# Side-chain substitutions at a nanobody interface with a TNase-like domain

The surface covered by the binder is built mostly from β-strands and presents tyrosine rings, an isoleucine, a lysine and an asparagine. It belongs to a TNase-like domain-containing protein, and the binder is a nanobody (VHH). All structures and effects described here are predictions, with no input from binding measurements.

Target sequence: MADVIYGIVTEVIDGDTFKVKVYYQSANNKAKYGDNETVRIANIDAPEIPSAAGLRAKVHLENKLKGRNVRLEIQARDTYGRLVCKVRLA

Starting nanobody sequence: QVQLQESGGGLVQPGGSLRLSCAASGFTSSISVERWYRQAPGEEREFVAFITTGSGTTNYADSVKGRFTISRDNGKNTLYLQMNSLKPEDTAVYFCVALTSNGDESWGQGTQVTVSS

This is the structural model for those sequences.
Amino acid sequence: MADVIYGIVTEVIDGDTFKVKVYYQSANNKAKYGDNETVRIANIDAPEIPSAAGLRAKVHLENKLKGRNVRLEIQARDTYGRLVCKVRLA
Amino acid sequence: QVQLQESGGGLVQPGGSLRLSCAASGFTSSISVERWYRQAPGEEREFVAFITTGSGTTNYADSVKGRFTISRDNGKNTLYLQMNSLKPEDTAVYFCVALTSNGDESWGQGTQVTVSS
């Protein structure tokens, strides 16, 4: 079973990456997570900032997620230390 | 700024029930998730339950699942914890906690729950 955490999206970095303040971690998790994590959304590749397409993708993600509760199903931690997650509004 | 005030604590026999309330005031529209924590003497604070203001998603500590129910009355800006089948192990000070959309945290003063014959 994948590890699960819940948090509030505090900052959107680009069209597939955001910061989250973690307020809950499942007791069944295999690992412990920090109070603040950077999340990369699994299985998408947003255009690079500062391109126009990249900025539009960032704004789109901000409109959907910023300030919202998210449930994060953790798939992996990447080489930059980001949590690669399936993301669901909570 | 959000202010929280718990009420409803008291002395109850094992197997009994209590309902805790947490009244929120101030900038309550910013509240994104509300939580109950508890702390027994000499112990660290323990997560009990949360509820989100958007979807109403709830989650519970394993130790209280099936016995406690978290809920909100959006019209009254009030959070509740219905505690059934109380055990001596549930004895603690219970705190409500609000987390705002920008990640700021506010705590109530706590209400004592004592489960004893």

Numbering is sequential along each chain and follows no antibody scheme. In the starting model, the binder's CDR1 meets target Ile8, Tyr23 and Asn69. CDR2 covers target Tyr6, Tyr23, Tyr24, Asn69 and Ala90, assisted at Tyr24 by framework Phe47, while CDR3 reaches target Ile8, Lys21, Tyr23 and Gly67. Each variant is made from, and compared with, the incumbent, meaning the best design so far. Substitutions always refer to the binder.

## The rim of the interface

The predicted effect of N59V with S101H is a large drop in affinity. In the starting design, Asn59 of CDR2 packs against and hydrogen bonds to target Tyr24, and Ser101 of CDR3 rests on target Gly67. Valine cannot make that side-chain bond and histidine needs more room than serine, but the variant has no reliable pose in which to examine either explanation.

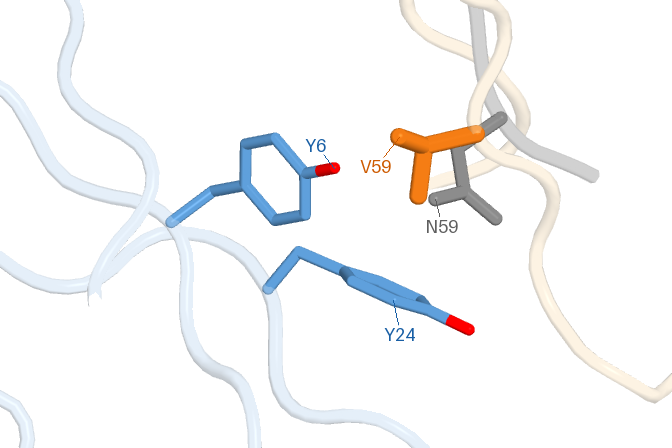
N59V beside target Tyr6 and Tyr24, with the old side chain gray, the new one orange and target residues blue, as in all close-ups. In every panel, a dashed line is a polar contact in that particular model; only those that persist from model to model count as bonds in the text.

The complex bearing S101P and G103F is predicted to be much looser than with the incumbent, and its arrangement is uncertain. Binder Gly103 originally makes a backbone hydrogen bond to target Lys21. Adding a proline and removing a glycine both restrict the backbone, which may keep CDR3 from reaching target Lys21 and Gly67.

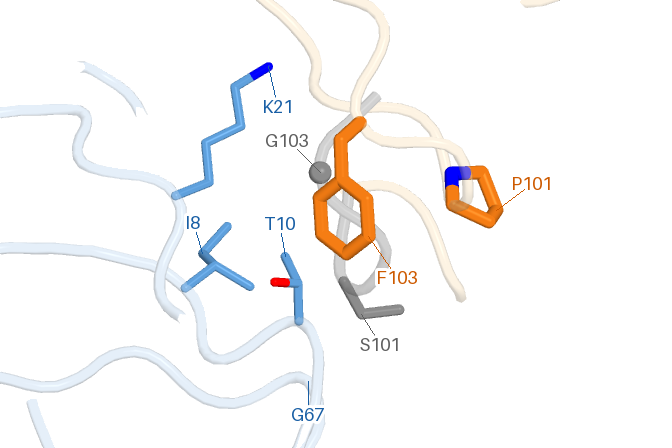
G103F and S101P laid onto the earlier pose, with target Ile8, Thr10, Lys21 and Gly67.

The computed verdict on S32W with T57F is far poorer binding. Ser32 in CDR1 packs on target Ile8 and bonds to Asn69 through both backbone and side chain, while Thr57 in CDR2 leans on target Ala90. The variant cannot be placed with confidence, perhaps because aromatic rings overfill these sites.

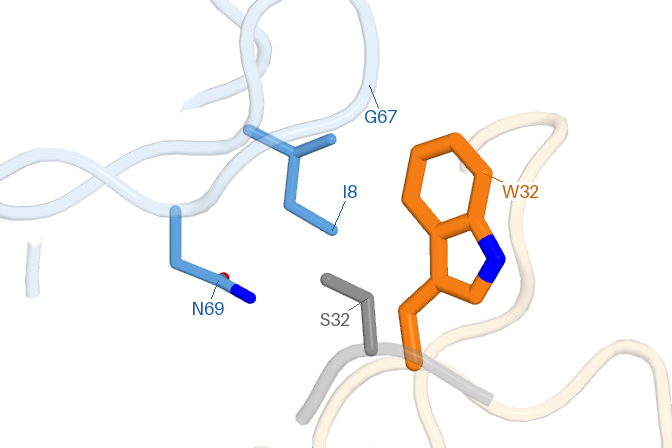
S32W near target Ile8, Gly67 and Asn69.

## Contacts at target Asn69, Ala90 and Tyr23

The variant with T52I and L99N is predicted to bind more strongly than the incumbent. Ile52 in CDR2 packs on target Asn69 and Ala90 as threonine does, while Asn99 in CDR3 only grazes Ile8, Lys21 and Tyr23, on which leucine packs. Elsewhere, binder Tyr37 gains a hydrogen bond to the backbone of target Tyr23, and binder Glu105 forms a salt bridge with target Lys21.

In exchange, binder Ser32 loses its packing on target Ile8, and binder Asn59 its bond to target Tyr24. The nanobody appears to settle slightly differently, although neither substitution can be credited alone. Both are carried forward in the new incumbent.

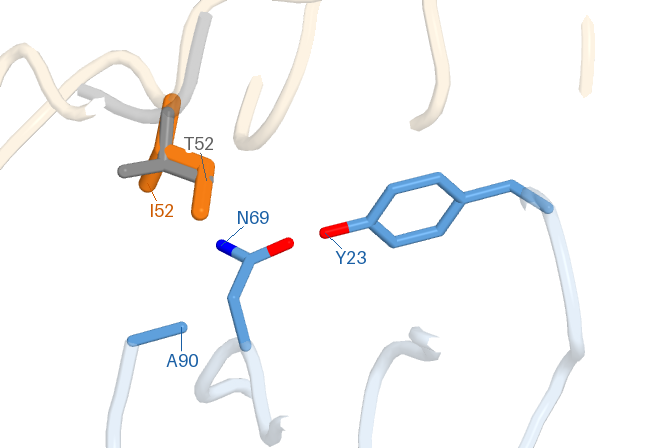
T52I with target Tyr23, Asn69 and Ala90.

S32L with I52V likely disfavors complex formation to a large degree. Leu32 packs on target Ile8 and keeps the backbone bond to Asn69, though not serine's side-chain bond, and Val52 still covers target Asn69 and Ala90. CDR3, however, loses both the Ser101 contact with target Gly67 and the Glu105 salt bridge to target Lys21. A local gain in packing may thus cost contacts in another loop.

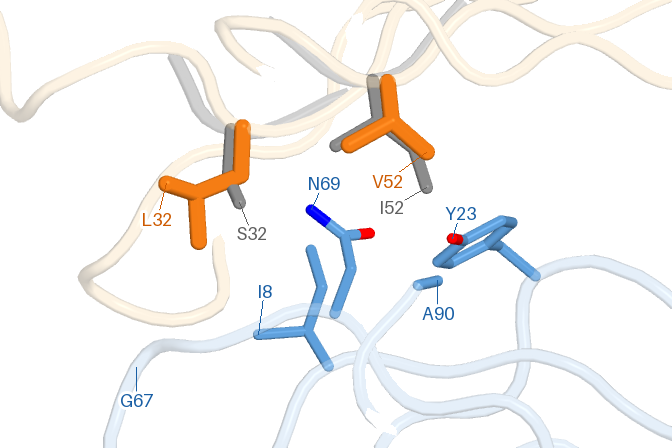
S32L and I52V among target Ile8, Tyr23, Gly67, Asn69 and Ala90.

Toward this target, the variant with R35K and S55N is predicted to be a worse binder than the incumbent. Asn55 in CDR2 preserves serine's hydrogen bond to the backbone of target Ala90. Lys35 in CDR1 still packs on target Tyr23 but lacks arginine's bond to its backbone, suggesting that a positive charge does not replace the reach and geometry of the guanidinium group.

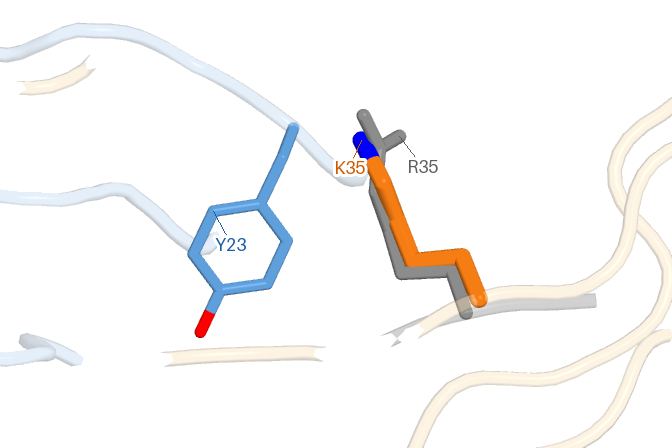
R35K against target Tyr23.

## The tyrosine patch and the CDR3 edge

Introducing F50Y and S101N lowers the modelled affinity sharply and leaves no dependable pose. In the incumbent, Phe50 of CDR2 packs against target Tyr6, Tyr23 and Tyr24. An added hydroxyl may be hard to accommodate among these rings, or asparagine may fit poorly where binder Ser101 meets target Gly67.

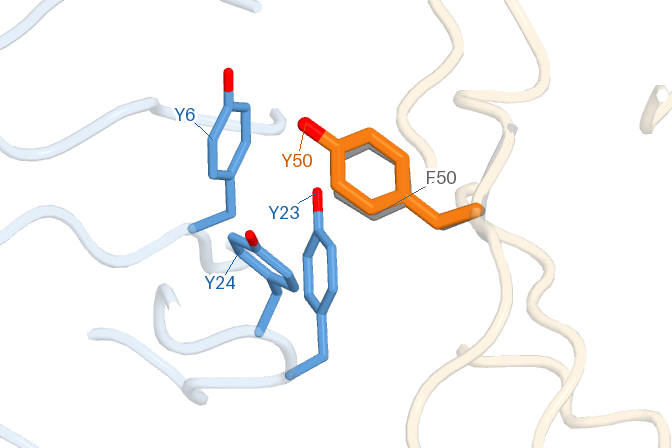
F50Y laid onto the earlier pose, with target Tyr6, Tyr23 and Tyr24.

With V33F and T100V, the modelled complex is likely far looser than the incumbent's. Val33 in CDR1 packs on target Tyr23, whereas Thr100 in CDR3 only brushes target Ile8. Crowding by the phenylalanine is plausible, but the model is too uncertain to show it.

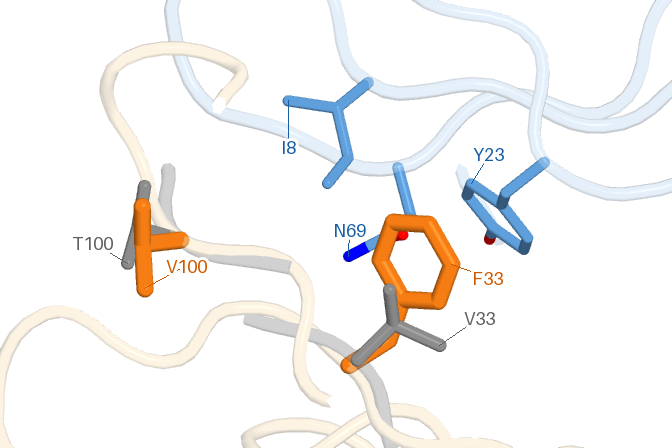
V33F and T100V laid onto the earlier pose, with target Ile8, Tyr23 and Asn69.

For N59F with G103W, the prediction is much poorer binding. In the incumbent, binder Asn59 lies only loosely near target Tyr6 and Tyr24, and binder Gly103 near target Ile8, Thr10 and Lys21. No convincing complex emerges with the two rings, so sparse contact need not mean usable space.

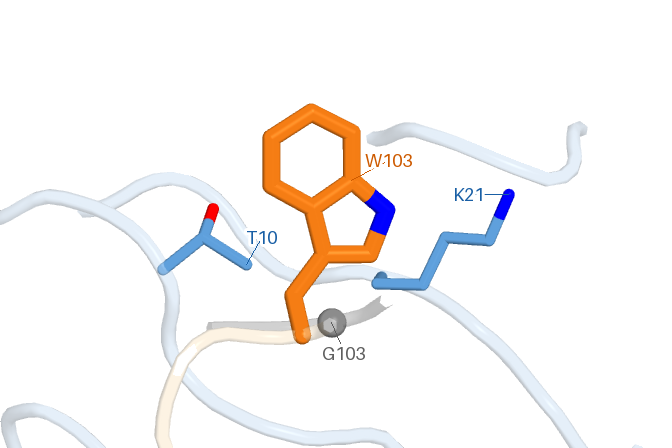
G103W near target Thr10 and Lys21.

The variant carrying S101L and G103D is expected to bind far more weakly than the incumbent. Aspartate could in principle pair with target Lys21, and leucine could extend serine's contact with target Gly67. Neither interaction can be established, because the binding orientation is unresolved.

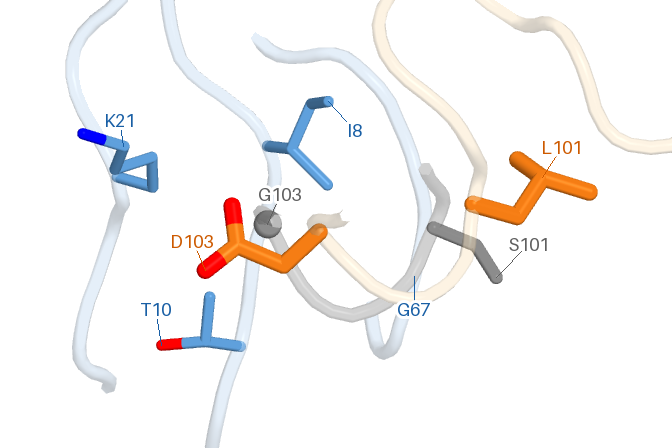
G103D and S101L with target Ile8, Thr10, Lys21 and Gly67.

V33A with T57V likely works strongly against complex formation. Ala33 still packs on target Tyr23, with less nonpolar surface to offer than valine, and Val57 has no persistent contact in place of threonine's faint one with target Ala90. These modest changes do not explain the size of the loss.

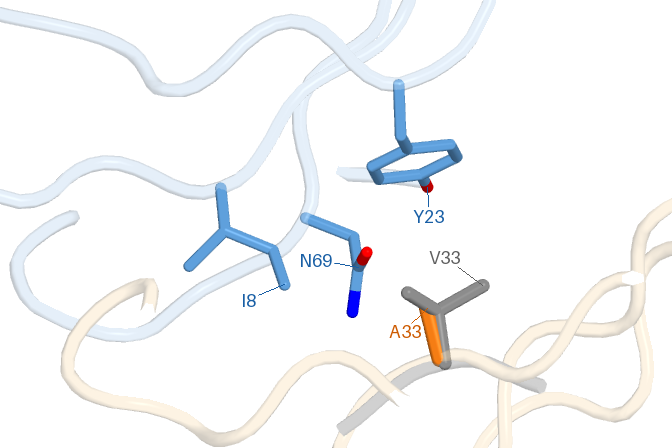
V33A beside target Ile8, Tyr23 and Asn69.

## CDR1 and its neighbouring loops

The variant combining R35K and I52G is modelled as a much worse binder than the incumbent, with no trustworthy pose. Lysine at position 35 has already been seen to miss the backbone of target Tyr23. Glycine additionally removes the side chain covering target Asn69 and Ala90, which may compound the damage.

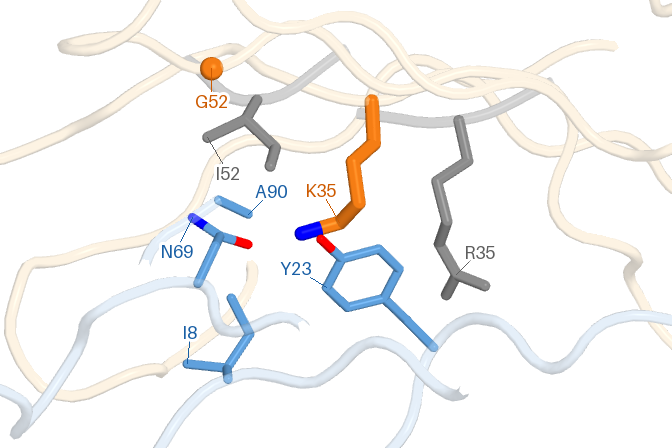
R35K and I52G with target Ile8, Tyr23, Asn69 and Ala90.

Together, S32I and N99L greatly reduce the predicted affinity. Isoleucine removes the serine hydroxyl that bonds to target Asn69, and leucine restores the starting residue facing target Ile8, Lys21 and Tyr23. The two larger side chains might compete for room around Ile8, although the pose is too doubtful to tell.

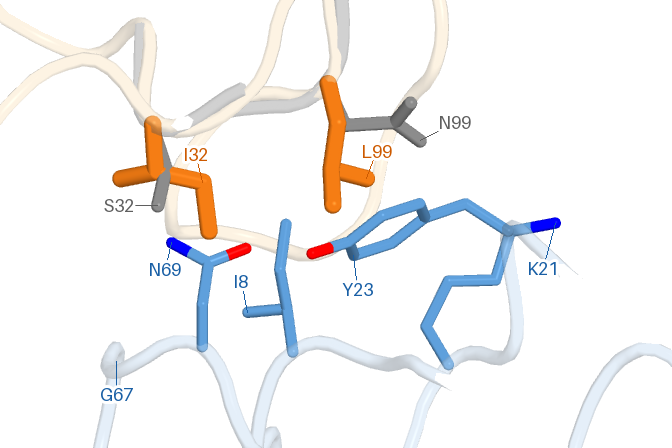
N99L and S32I laid onto the earlier pose, with target Ile8, Lys21, Tyr23, Gly67 and Asn69.

The complex formed with R35A and G103Y is expected to be much looser than with the incumbent. Unlike glycine, Tyr103 engages the target well, packing on Ile8 and Thr10, bonding to the backbone of Val9 and using its own backbone to bond to Lys21. Ala35, however, loses arginine's hold on target Tyr23. Binder Tyr37, Ser101 and Glu105 also lose their respective contacts with target Tyr23, Gly67 and Lys21, and the tyrosine's gains apparently cannot compensate.

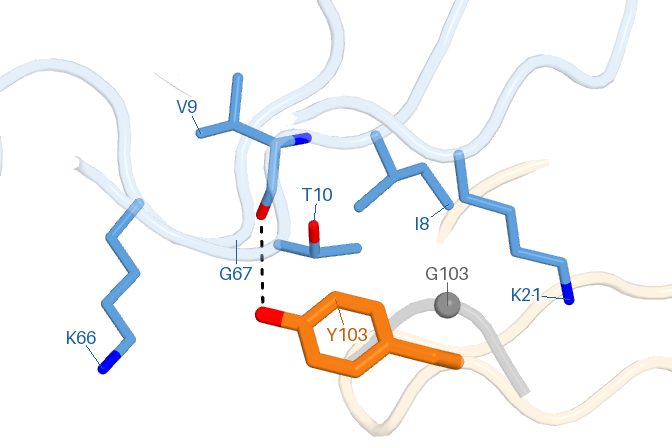
G103Y among target Ile8, Val9, Thr10, Lys21, Lys66 and Gly67.

The variant with S32V and I52V is expected to show stronger binding than the incumbent. Val32 gives up serine's side-chain bond to target Asn69 but keeps the backbone bond and packs on Ile8, while Val52 maintains the packing on target Asn69 and Ala90. This design differs from the earlier S32L and I52V variant only at position 32, so valine is clearly preferred there to leucine. Its shorter side chain seems to reach Ile8 without disturbing CDR3. Both substitutions are carried forward in the new incumbent.

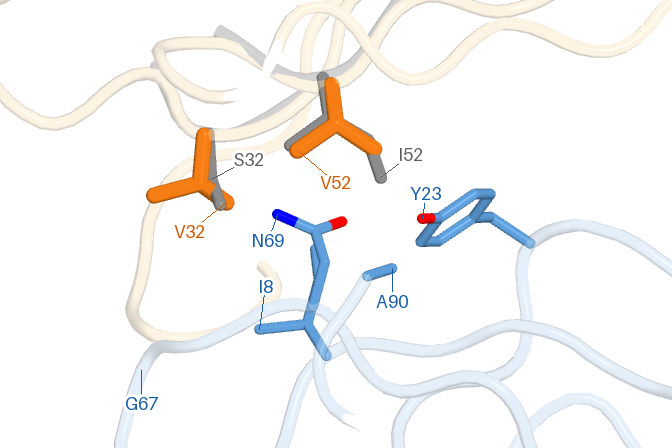
I52V and S32V among target Ile8, Tyr23, Gly67, Asn69 and Ala90.

## Across the three loops

R35A with V52H likely disfavors complex formation heavily, and the binder finds no well-defined position. Alanine cannot reproduce arginine's packing and hydrogen bond at target Tyr23. Histidine, meanwhile, puts a polar ring where a compact valine meets target Asn69 and Ala90.

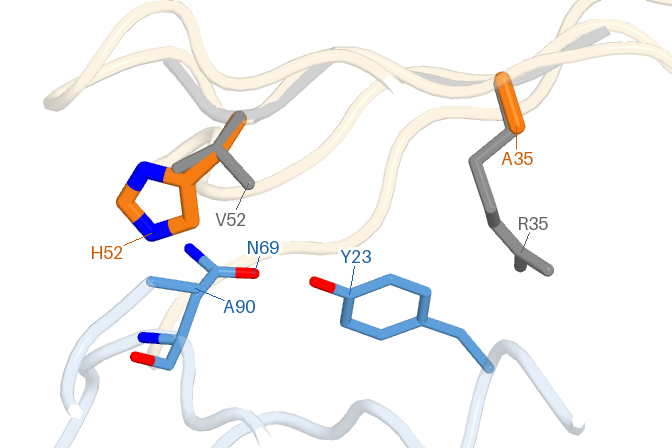
V52H and R35A laid onto the earlier pose, with target Tyr23, Asn69 and Ala90.

With S101M and E105W, the nanobody is predicted to be a far worse binder than the incumbent. Tryptophan removes the CDR3 charge that pairs with target Lys21, and methionine lengthens the side chain facing target Gly67. Either could account for the lack of a reliable pose.

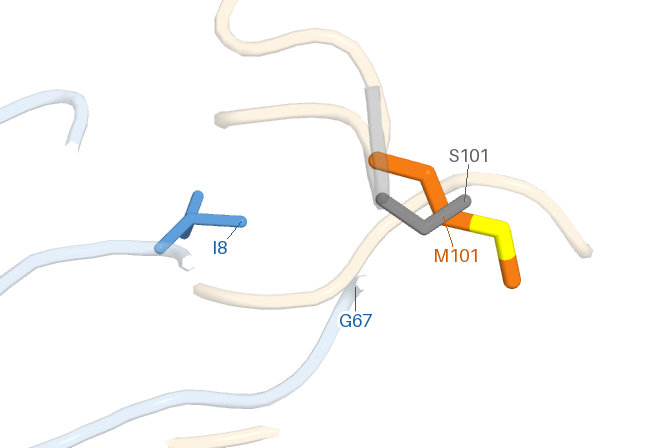
S101M laid onto the earlier pose, with target Ile8 and Gly67.

The computed effect of V32Y with G103L is a steep fall in affinity, with the pose left uncertain. Tyrosine replaces the valine fitted between target Ile8 and Asn69, and leucine replaces a glycine that skims target Ile8, Thr10 and Lys21. Excess bulk near Ile8 is again a possible cause.

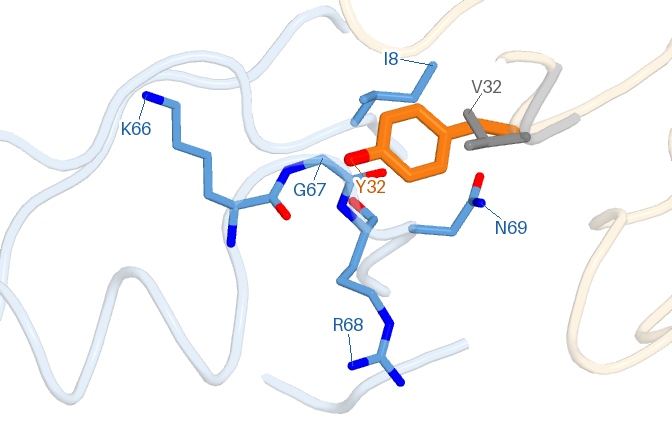
V32Y laid onto the earlier pose, with target Ile8, Lys66, Gly67, Arg68 and Asn69.

The complex bearing F50L and S55D is predicted to be far looser than the incumbent's, and cannot be modelled with confidence. Leucine lacks the flat ring that binder Phe50 sets against target Tyr6, Tyr23 and Tyr24. Aspartate is not normally a hydrogen-bond donor and may fail to replace binder Ser55 at the backbone of target Ala90.

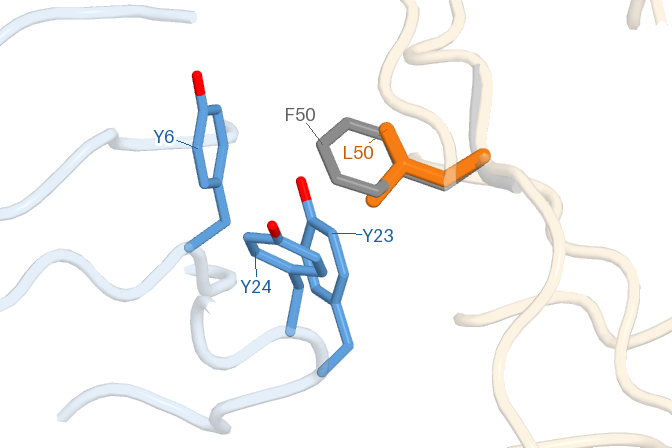
F50L laid onto the earlier pose, with target Tyr6, Tyr23 and Tyr24.

## What the target asks of a binder

The best design overall carries S32V, T52V and L99N relative to the start. It is predicted to bind better than the starting nanobody, and its interface is modelled with confidence.

Final nanobody sequence: QVQLQESGGGLVQPGGSLRLSCAASGFTSSIVVERWYRQAPGEEREFVAFIVTGSGTTNYADSVKGRFTISRDNGKNTLYLQMNSLKPEDTAVYFCVANTSNGDESWGQGTQVTVSS

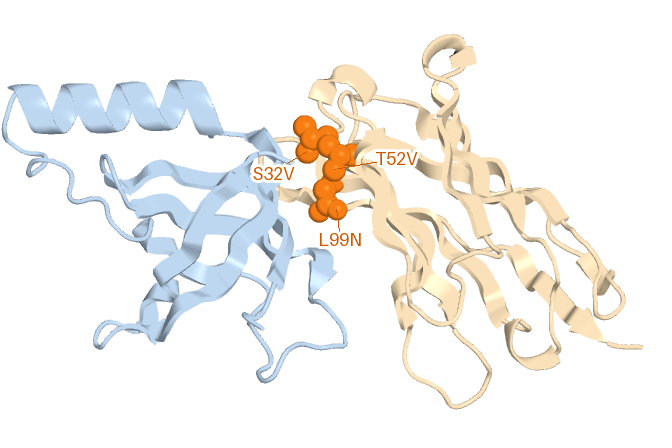
The final complex, with the target pale blue, the binder pale orange and side chains that differ from the start as orange spheres.

The predictions favor a binder centred on the target's tyrosines. Aromatic Phe50 and Phe47 pack on this patch, Val33 rests on target Tyr23, and Arg35 and Tyr37 bond to that residue's backbone. In the final model, binder Asn59 again bonds to target Tyr24.

Around this centre, the predictions favor compact nonpolar side chains: valine at binder position 32 for target Ile8, and valine or isoleucine at 52 for target Asn69 and Ala90. Binder Ser55 supplies a hydrogen bond to the backbone of Ala90. In CDR3, the preferred arrangement has Asn99 on target Ile8, a small Ser101 on target Gly67, a flexible Gly103, and an acidic Glu105 opposite target Lys21.

Because substitutions come in pairs, most individual preferences remain inferences. With that reservation, the predictions argue against side chains larger than valine at 32, glycine or histidine at 52, replacement of Arg35, Phe50, Ser101 or Gly103, and new local contacts gained at the expense of those at target Tyr23 and Lys21.